Substitutions in a minibinder against ribosomal protein uS5

The target was small ribosomal subunit protein uS5 from the Parcubacteria group, modelled with this sequence: MIYSKKTNRNNAPPRPDDDFQSVILDLARVTRVQRGGKRLRFRVTVGLGNKKGTIGIGIAKGADVSMAVEKATRRARKNVIQIKITEDKSIPHNVTTKYKASLILLKPAPAGTGLKAGGVIRTLCDLVGIENISAKILGSNNKICNSQALINAFSEFKH

The starting design was a 64-residue minibinder: HLFFRRMDINEDDPDALEIGIAFLKYQLRRAEKHGASYRYIRKVKRQIKRFERRLEKLEEREEQ

The two are predicted to dock like this:
Amino acid sequence: MIYSKKTNRNNAPPRPDDDFQSVILDLARVTRVQRGGKRLRFRVTVGLGNKKGTIGIGIAKGADVSMAVEKATRRARKNVIQIKITEDKSIPHNVTTKYKASLILLKPAPAGTGLKAGGVIRTLCDLVGIENISAKILGSNNKICNSQALINAFSEFKH
Amino acid sequence: HLFFRRMDINEDDPDALEIGIAFLKYQLRRAEKHGASYRYIRKVKRQIKRFERRLEKLEEREEQ
Repeated sequence: MIYSKKTNRNNAPPRPDDDFQSVILDLARVTRVQRGGKRLRFRVTVGLGNKKGTIGIGIAKGADVSMAVEKATRRARKNVIQIKITEDKSIPHNVTTKYKASLILLKPAPAGTGLKAGGVIRTLCDLVGIENISAKILGSNNKICNSQALINAFSEFKH
Repeated sequence: HLFFRRMDINEDDPDALEIGIAFLKYQLRRAEKHGASYRYIRKVKRQIKRFERRLEKLEEREEQ
């Protein structure tokens, strides 16, 4: 019998939202020294979000920067989370999160405050659709670690 | 196919700029080959030029 039995063209299982925006958050050269000839590679970090509460990050390495970008994007899509955003386009409550040497503090803010956040935290808040928040980086300024710390903090607001 | 990606990279890091420029030039060649809109192509070209000028400025500081 024929292999393809699915005619569910219109309502396939949820796919990544078509209105996703992506941002390349970090590009770095990494040296991979191994007995056996592994060489210079590129590390790419990508943020994905739909401005409607869906957010994810992906990190990948590759010998070719374009391959690493696509791989990082694919990983970000697999790891998105959906979070509650308040009526004021903010977060529900204070959260403090540590990831490795990164320590961040997030506080809700009323409508009209804007994104009082620096660096990658500002960018990821924009991607997820938060418009009002106060954030402080209290530990390391490492962009990748701060990105992961922020995703961990957002996970406290998951639906 | 043609997918503009915003970039929020460390523009004080010459390595990040070089990698970013290389990626944007790849995107530009694909966009031109696949007949992307004139506005999209110009947007990519402007971003490449901005990164190249930034890299040049950083390299001038190094020489002094």

The site combined a target strand, running through Ser22, Ile24 and Leu27 to Arg29, with a helix bearing Val65, Ser66, Val69, Glu70 and Thr73. Its middle was largely hydrophobic, with the target's Thr123, Asp126 and Lys143 forming a polar flank. The binder's N-terminal loop ran along the strand, backbone to backbone, while its first helix laid Ile19 and Phe23 on the hydrophobic surface.

All structures here were computed, and every change in binding reflects a prediction about the mutant's interface rather than a measurement. Each mutant was made from, and compared with, the best design so far, called the template.

Arg5→Tyr, in the binder's loop, gave a far better predicted binder. The arginine had lain against target Ile24 and Val69, with hydrogen bonds to Ser22 and Thr73 and a salt bridge to Glu70. In a shifted pose, tyrosine gave up the salt bridge but still bonded to Thr73, and packed against Ser22, Ile24, Val69 and now Val46. A ring with a polar tip probably suited this greasy patch better than a flexible cation. This mutant became the template.

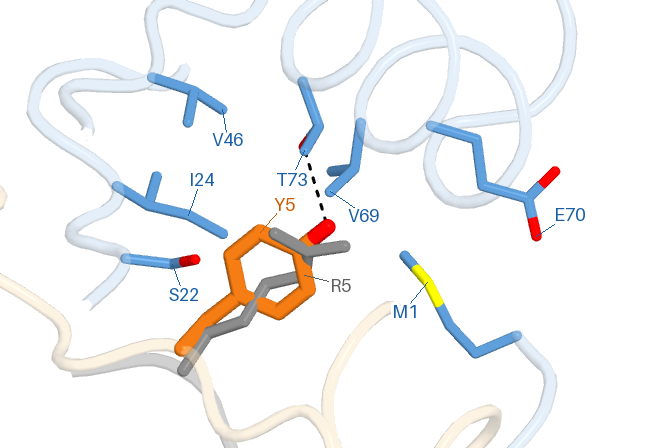
Arg5→Tyr, with the old side chain gray, the new one orange, and target residues including Ile24, Val46, Val69, Glu70 and Thr73 blue. The close-ups each come from a single predicted structure, whose polar contacts are dashed; the text goes by what most predictions agree on, which may be fewer bonds.

Leu2→Phe left the modelled interface about as good as before. Leucine had touched target Tyr3; after a shift in pose, phenylalanine met target Pro13, and the binder's Phe3 reached target Pro16. Trading these peripheral contacts apparently mattered little, and Leu2 stayed.

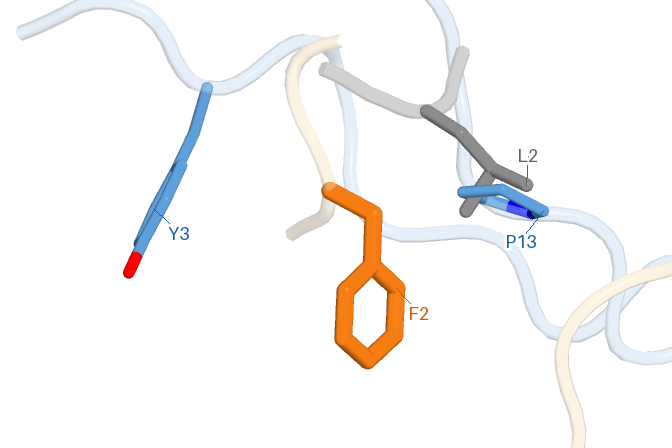
Leu2→Phe with target Tyr3 and Pro13.

With Tyr5→Trp, the modelled interface deteriorated sharply. Tryptophan kept neither tyrosine's packing nor its bond to target Thr73, and found no lasting contact of its own. The pose moved, and binder Arg6 lost a backbone hydrogen bond to target Ser22. The indole may have been too bulky for the space tyrosine filled.

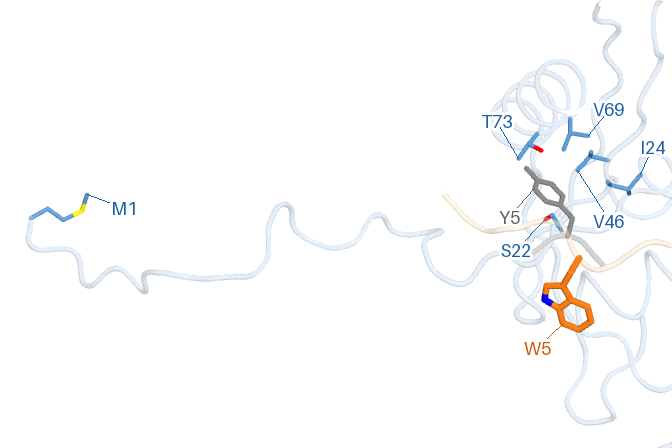
Tyr5→Trp near target Ser22, Ile24, Val46, Val69 and Thr73.

Arg6→Glu was expected to leave affinity essentially unchanged. The charge reversal removed a salt bridge to target Asp126 and shifted the pose, but the backbone bonds to target Ser22 and Ile24 survived, as did contact with Val23. This loop position seemed to work mainly through its main chain. The template kept arginine.

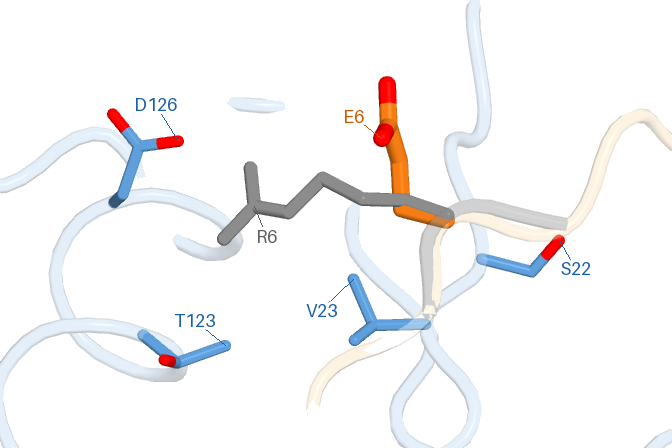
Arg6→Glu beside target Ser22, Val23, Thr123 and Asp126.

Further along the loop, Ile9→Gln made a far poorer predicted binder. Isoleucine had rested on target Ile24 and Leu27, and a polar amide would plausibly be a bad match for those aliphatic side chains. The mutant could not be placed reliably, however, so its own contacts offered no explanation.

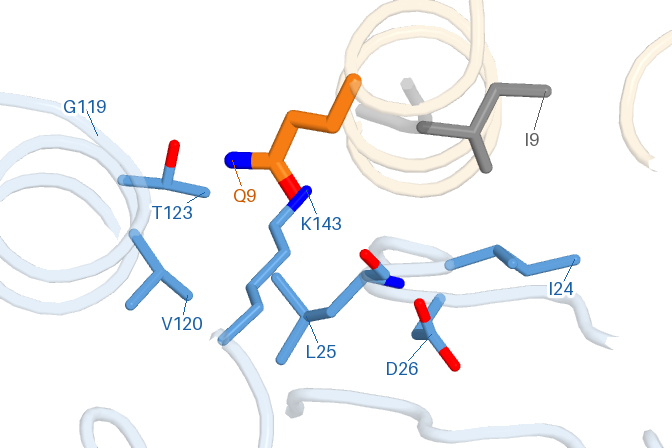
Ile9→Gln, laid onto the template's pose, near target Ile24, Leu25, Asp26, Thr123 and Lys143.

Leu2→Glu produced neither a better nor a poorer predicted binder and was not kept. The contact with target Tyr3 disappeared, and glutamate found no stable partner, again suggesting that the binder's second residue contributed little.

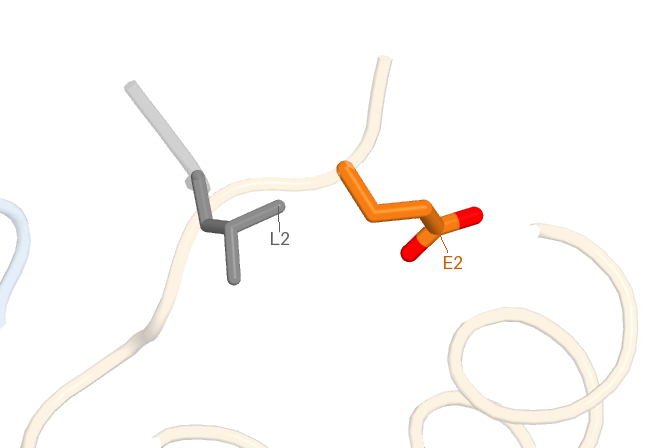
Leu2→Glu, with the old binder laid onto the new pose and no target residue near enough to draw.

In the binder's first helix, Ala16→Asn was expected to reduce affinity. Alanine had only grazed target Leu27, whereas asparagine hydrogen-bonded to that residue's backbone. The contacts alone did not explain the loss; perhaps fitting in and desolvating the amide cost more than the bond returned.

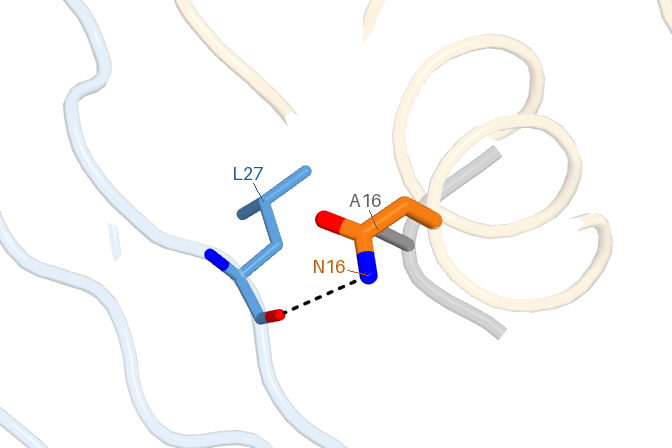
Ala16→Asn next to target Leu27.

The modelled interface improved with Met7→Phe. From the binder's loop, methionine had touched only target Ile24; phenylalanine, with a shift in pose, covered Leu27 as well. The broad, rigid ring probably buried more of the strand's hydrophobic face. Phe7 joined Tyr5 in the template.

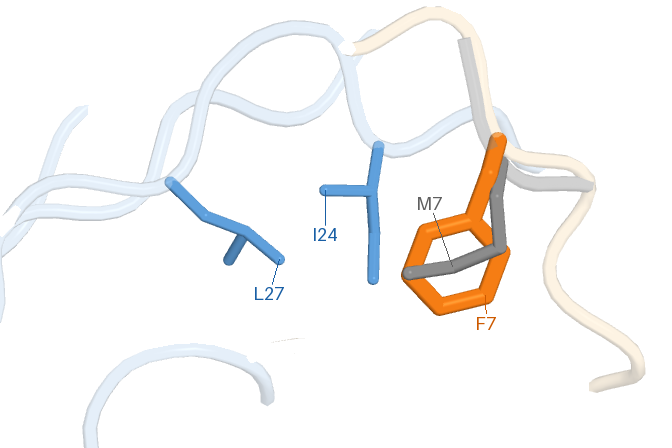
Met7→Phe with target Ile24 and Leu27.

Asp15→Glu, in the first helix, was expected to reduce affinity greatly. Aspartate had both packed against target Arg29 and formed a salt bridge with it, while the mutant had no trustworthy pose. Since the charge was conserved, the shorter side chain's geometry may have been what mattered.

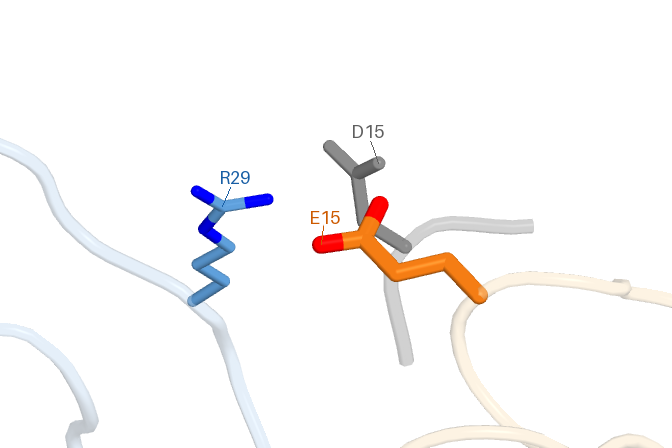
Asp15→Glu beside target Arg29.

Tyr5→Arg, which restored the starting residue with Phe7 now present, yielded a much poorer predicted binder. It removed the ring that had sat among target Ile24, Val46 and Val69, and no dependable binding mode emerged. Whether arginine could recover its original contacts was therefore unclear, but the preference for tyrosine held in both backgrounds.

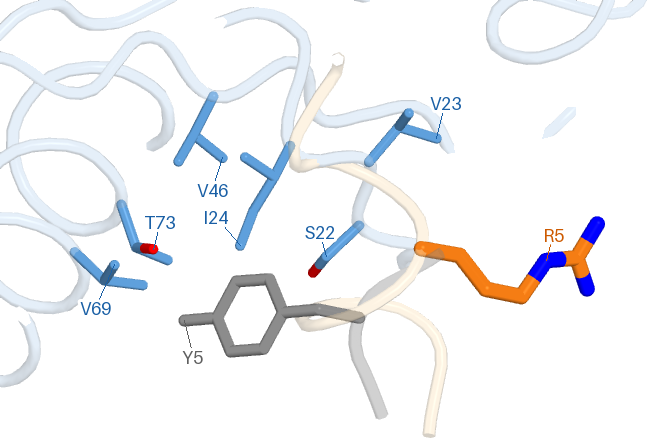
Tyr5→Arg, laid onto the template's pose, among target Ser22, Ile24, Val46, Val69 and Thr73.

After Asp8→Phe, the modelled interface deteriorated. This loop residue kept its backbone hydrogen bonds to target Ile24 and Lys143, and the ring lay against Gly119, Val120 and Lys143. Gone were aspartate's hydrogen bond to target Thr123 and its salt bridge to Lys143. On this polar flank, new packing apparently could not replace a well-matched carboxylate.

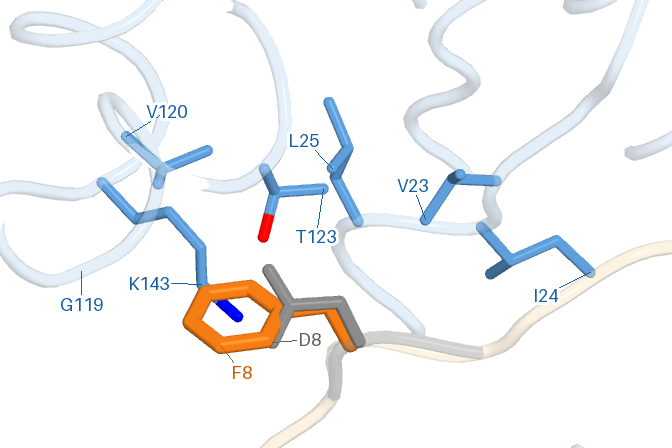
Asp8→Phe with target Ile24, Gly119, Val120, Thr123 and Lys143.

The helix mutant Phe23→Leu was a far poorer predicted binder. Leucine still met Val65, Ser66 and Val69 on the target helix but no longer reached Ile24 on the strand, and binder Phe3 lost its contact with target Thr73. Hydrophobicity alone seemed insufficient without the reach to span helix and strand.

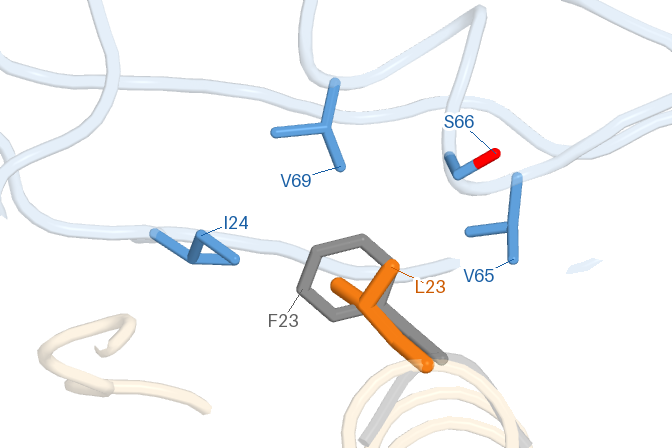
Phe23→Leu facing target Ile24, Val65, Ser66 and Val69.

A large reduction in affinity was expected from Arg30→Gln, further along the same binder helix. In the template, arginine formed a salt bridge with target Glu70, the original partner of binder Arg5. Neutral glutamine could not supply that charge, a likely cause, although the mutant's pose was too uncertain to confirm it.

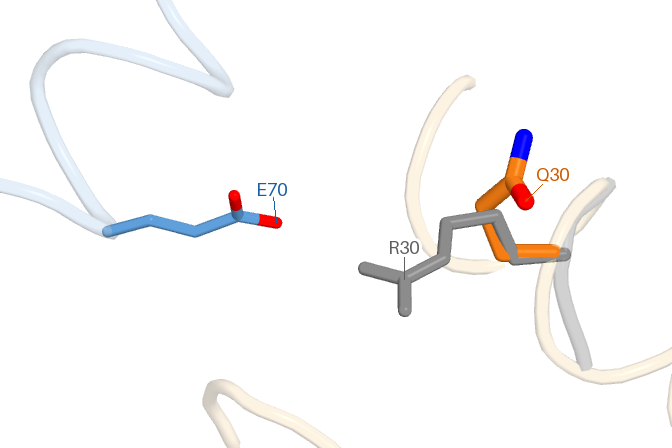
Arg30→Gln, laid onto the template's pose, near target Glu70.

Phe3→Tyr made no appreciable difference to predicted affinity. Either ring leaned on target Thr73, and the new hydroxyl added a hydrogen bond to target Arg77. Such a bond at the rim may gain little over bonding to water. Phe3 remained in the template.

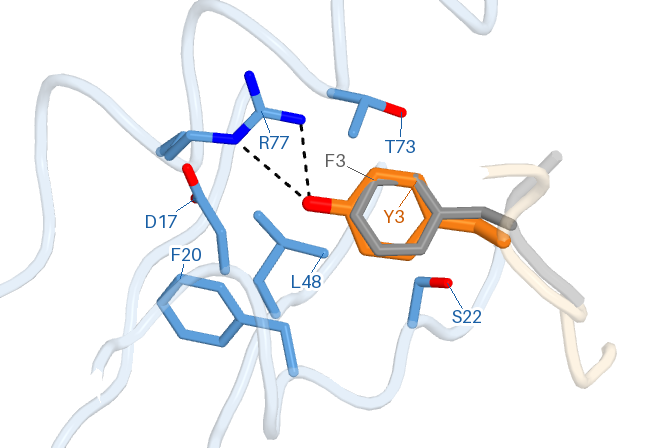
Phe3→Tyr with target residues including Phe20, Thr73 and Arg77.

Tyr5→Asp caused the modelled interface to deteriorate severely. The pose shifted, and aspartate settled against target Gln21 and hydrogen-bonded with Ser22, abandoning tyrosine's contacts with Ile24, Val46, Val69 and Thr73. Binder Phe4 moved onto target Ile24, while binder Arg30 lost its salt bridge to target Glu70. A short, charged side chain was presumably ill suited to the hydrophobic patch.

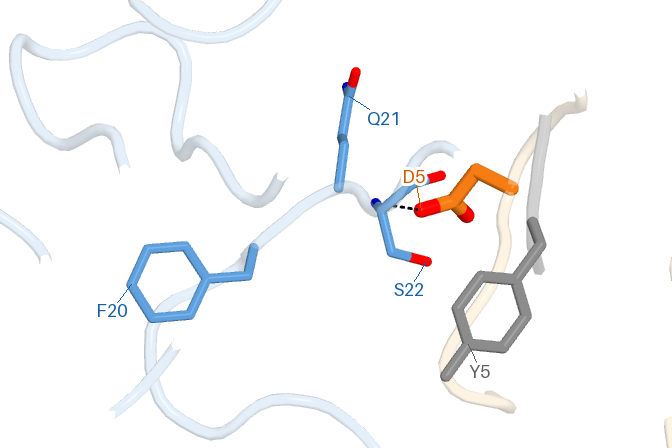
Tyr5→Asp, with the old binder laid onto the new pose, near target Phe20, Gln21 and Ser22.

Phe23→Thr was expected to reduce affinity steeply. Where the ring had covered target Ile24, Val65, Ser66 and Val69, threonine merely brushed Val65. Binder Asp15 also stopped packing against target Arg29, and binder Arg30 parted from target Glu70. As with leucine, a smaller side chain seemed unable to fill the space, here with effects along the binder helix.

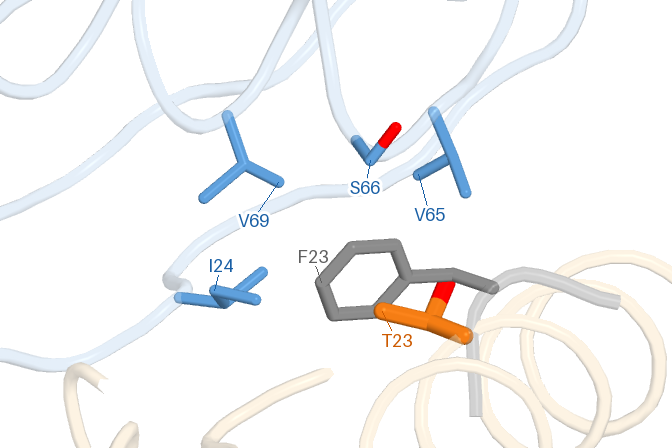
Phe23→Thr opposite target Ile24, Val65, Ser66 and Val69.

The best design overall carried Arg5→Tyr + Met7→Phe and was a far better predicted binder than the start, with a confidently modelled interface. Its sequence was: HLFFYRFDINEDDPDALEIGIAFLKYQLRRAEKHGASYRYIRKVKRQIKRFERRLEKLEEREEQ

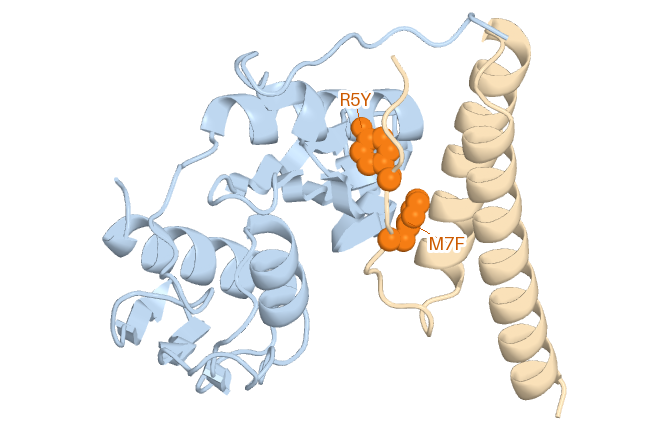
The final complex, with the target pale blue, the binder pale orange, and the side chains from Arg5→Tyr + Met7→Phe as orange spheres.

Taken together, the predictions favored a binder that paired its loop backbone with the target strand and covered the hydrophobic surface around target Ile24. On the binder, that meant tyrosine at 5 to pack and hydrogen-bond, phenylalanine at 7 and 23 for breadth and reach, and nonpolar isoleucine at 9; Ile19 also lay in this core but was never varied. Around it, the predictions favored matched charges: binder Asp8 with target Lys143, binder Asp15 with target Arg29, and binder Arg30 with target Glu70. Binder positions 2, 3 and 6 tolerated the substitutions tried. The changes to avoid, by these predictions, were tryptophan or a charge at 5, a smaller residue at 23, an amide at 9 or 16, a longer acid at 15, and loss of the charge at 8 or 30.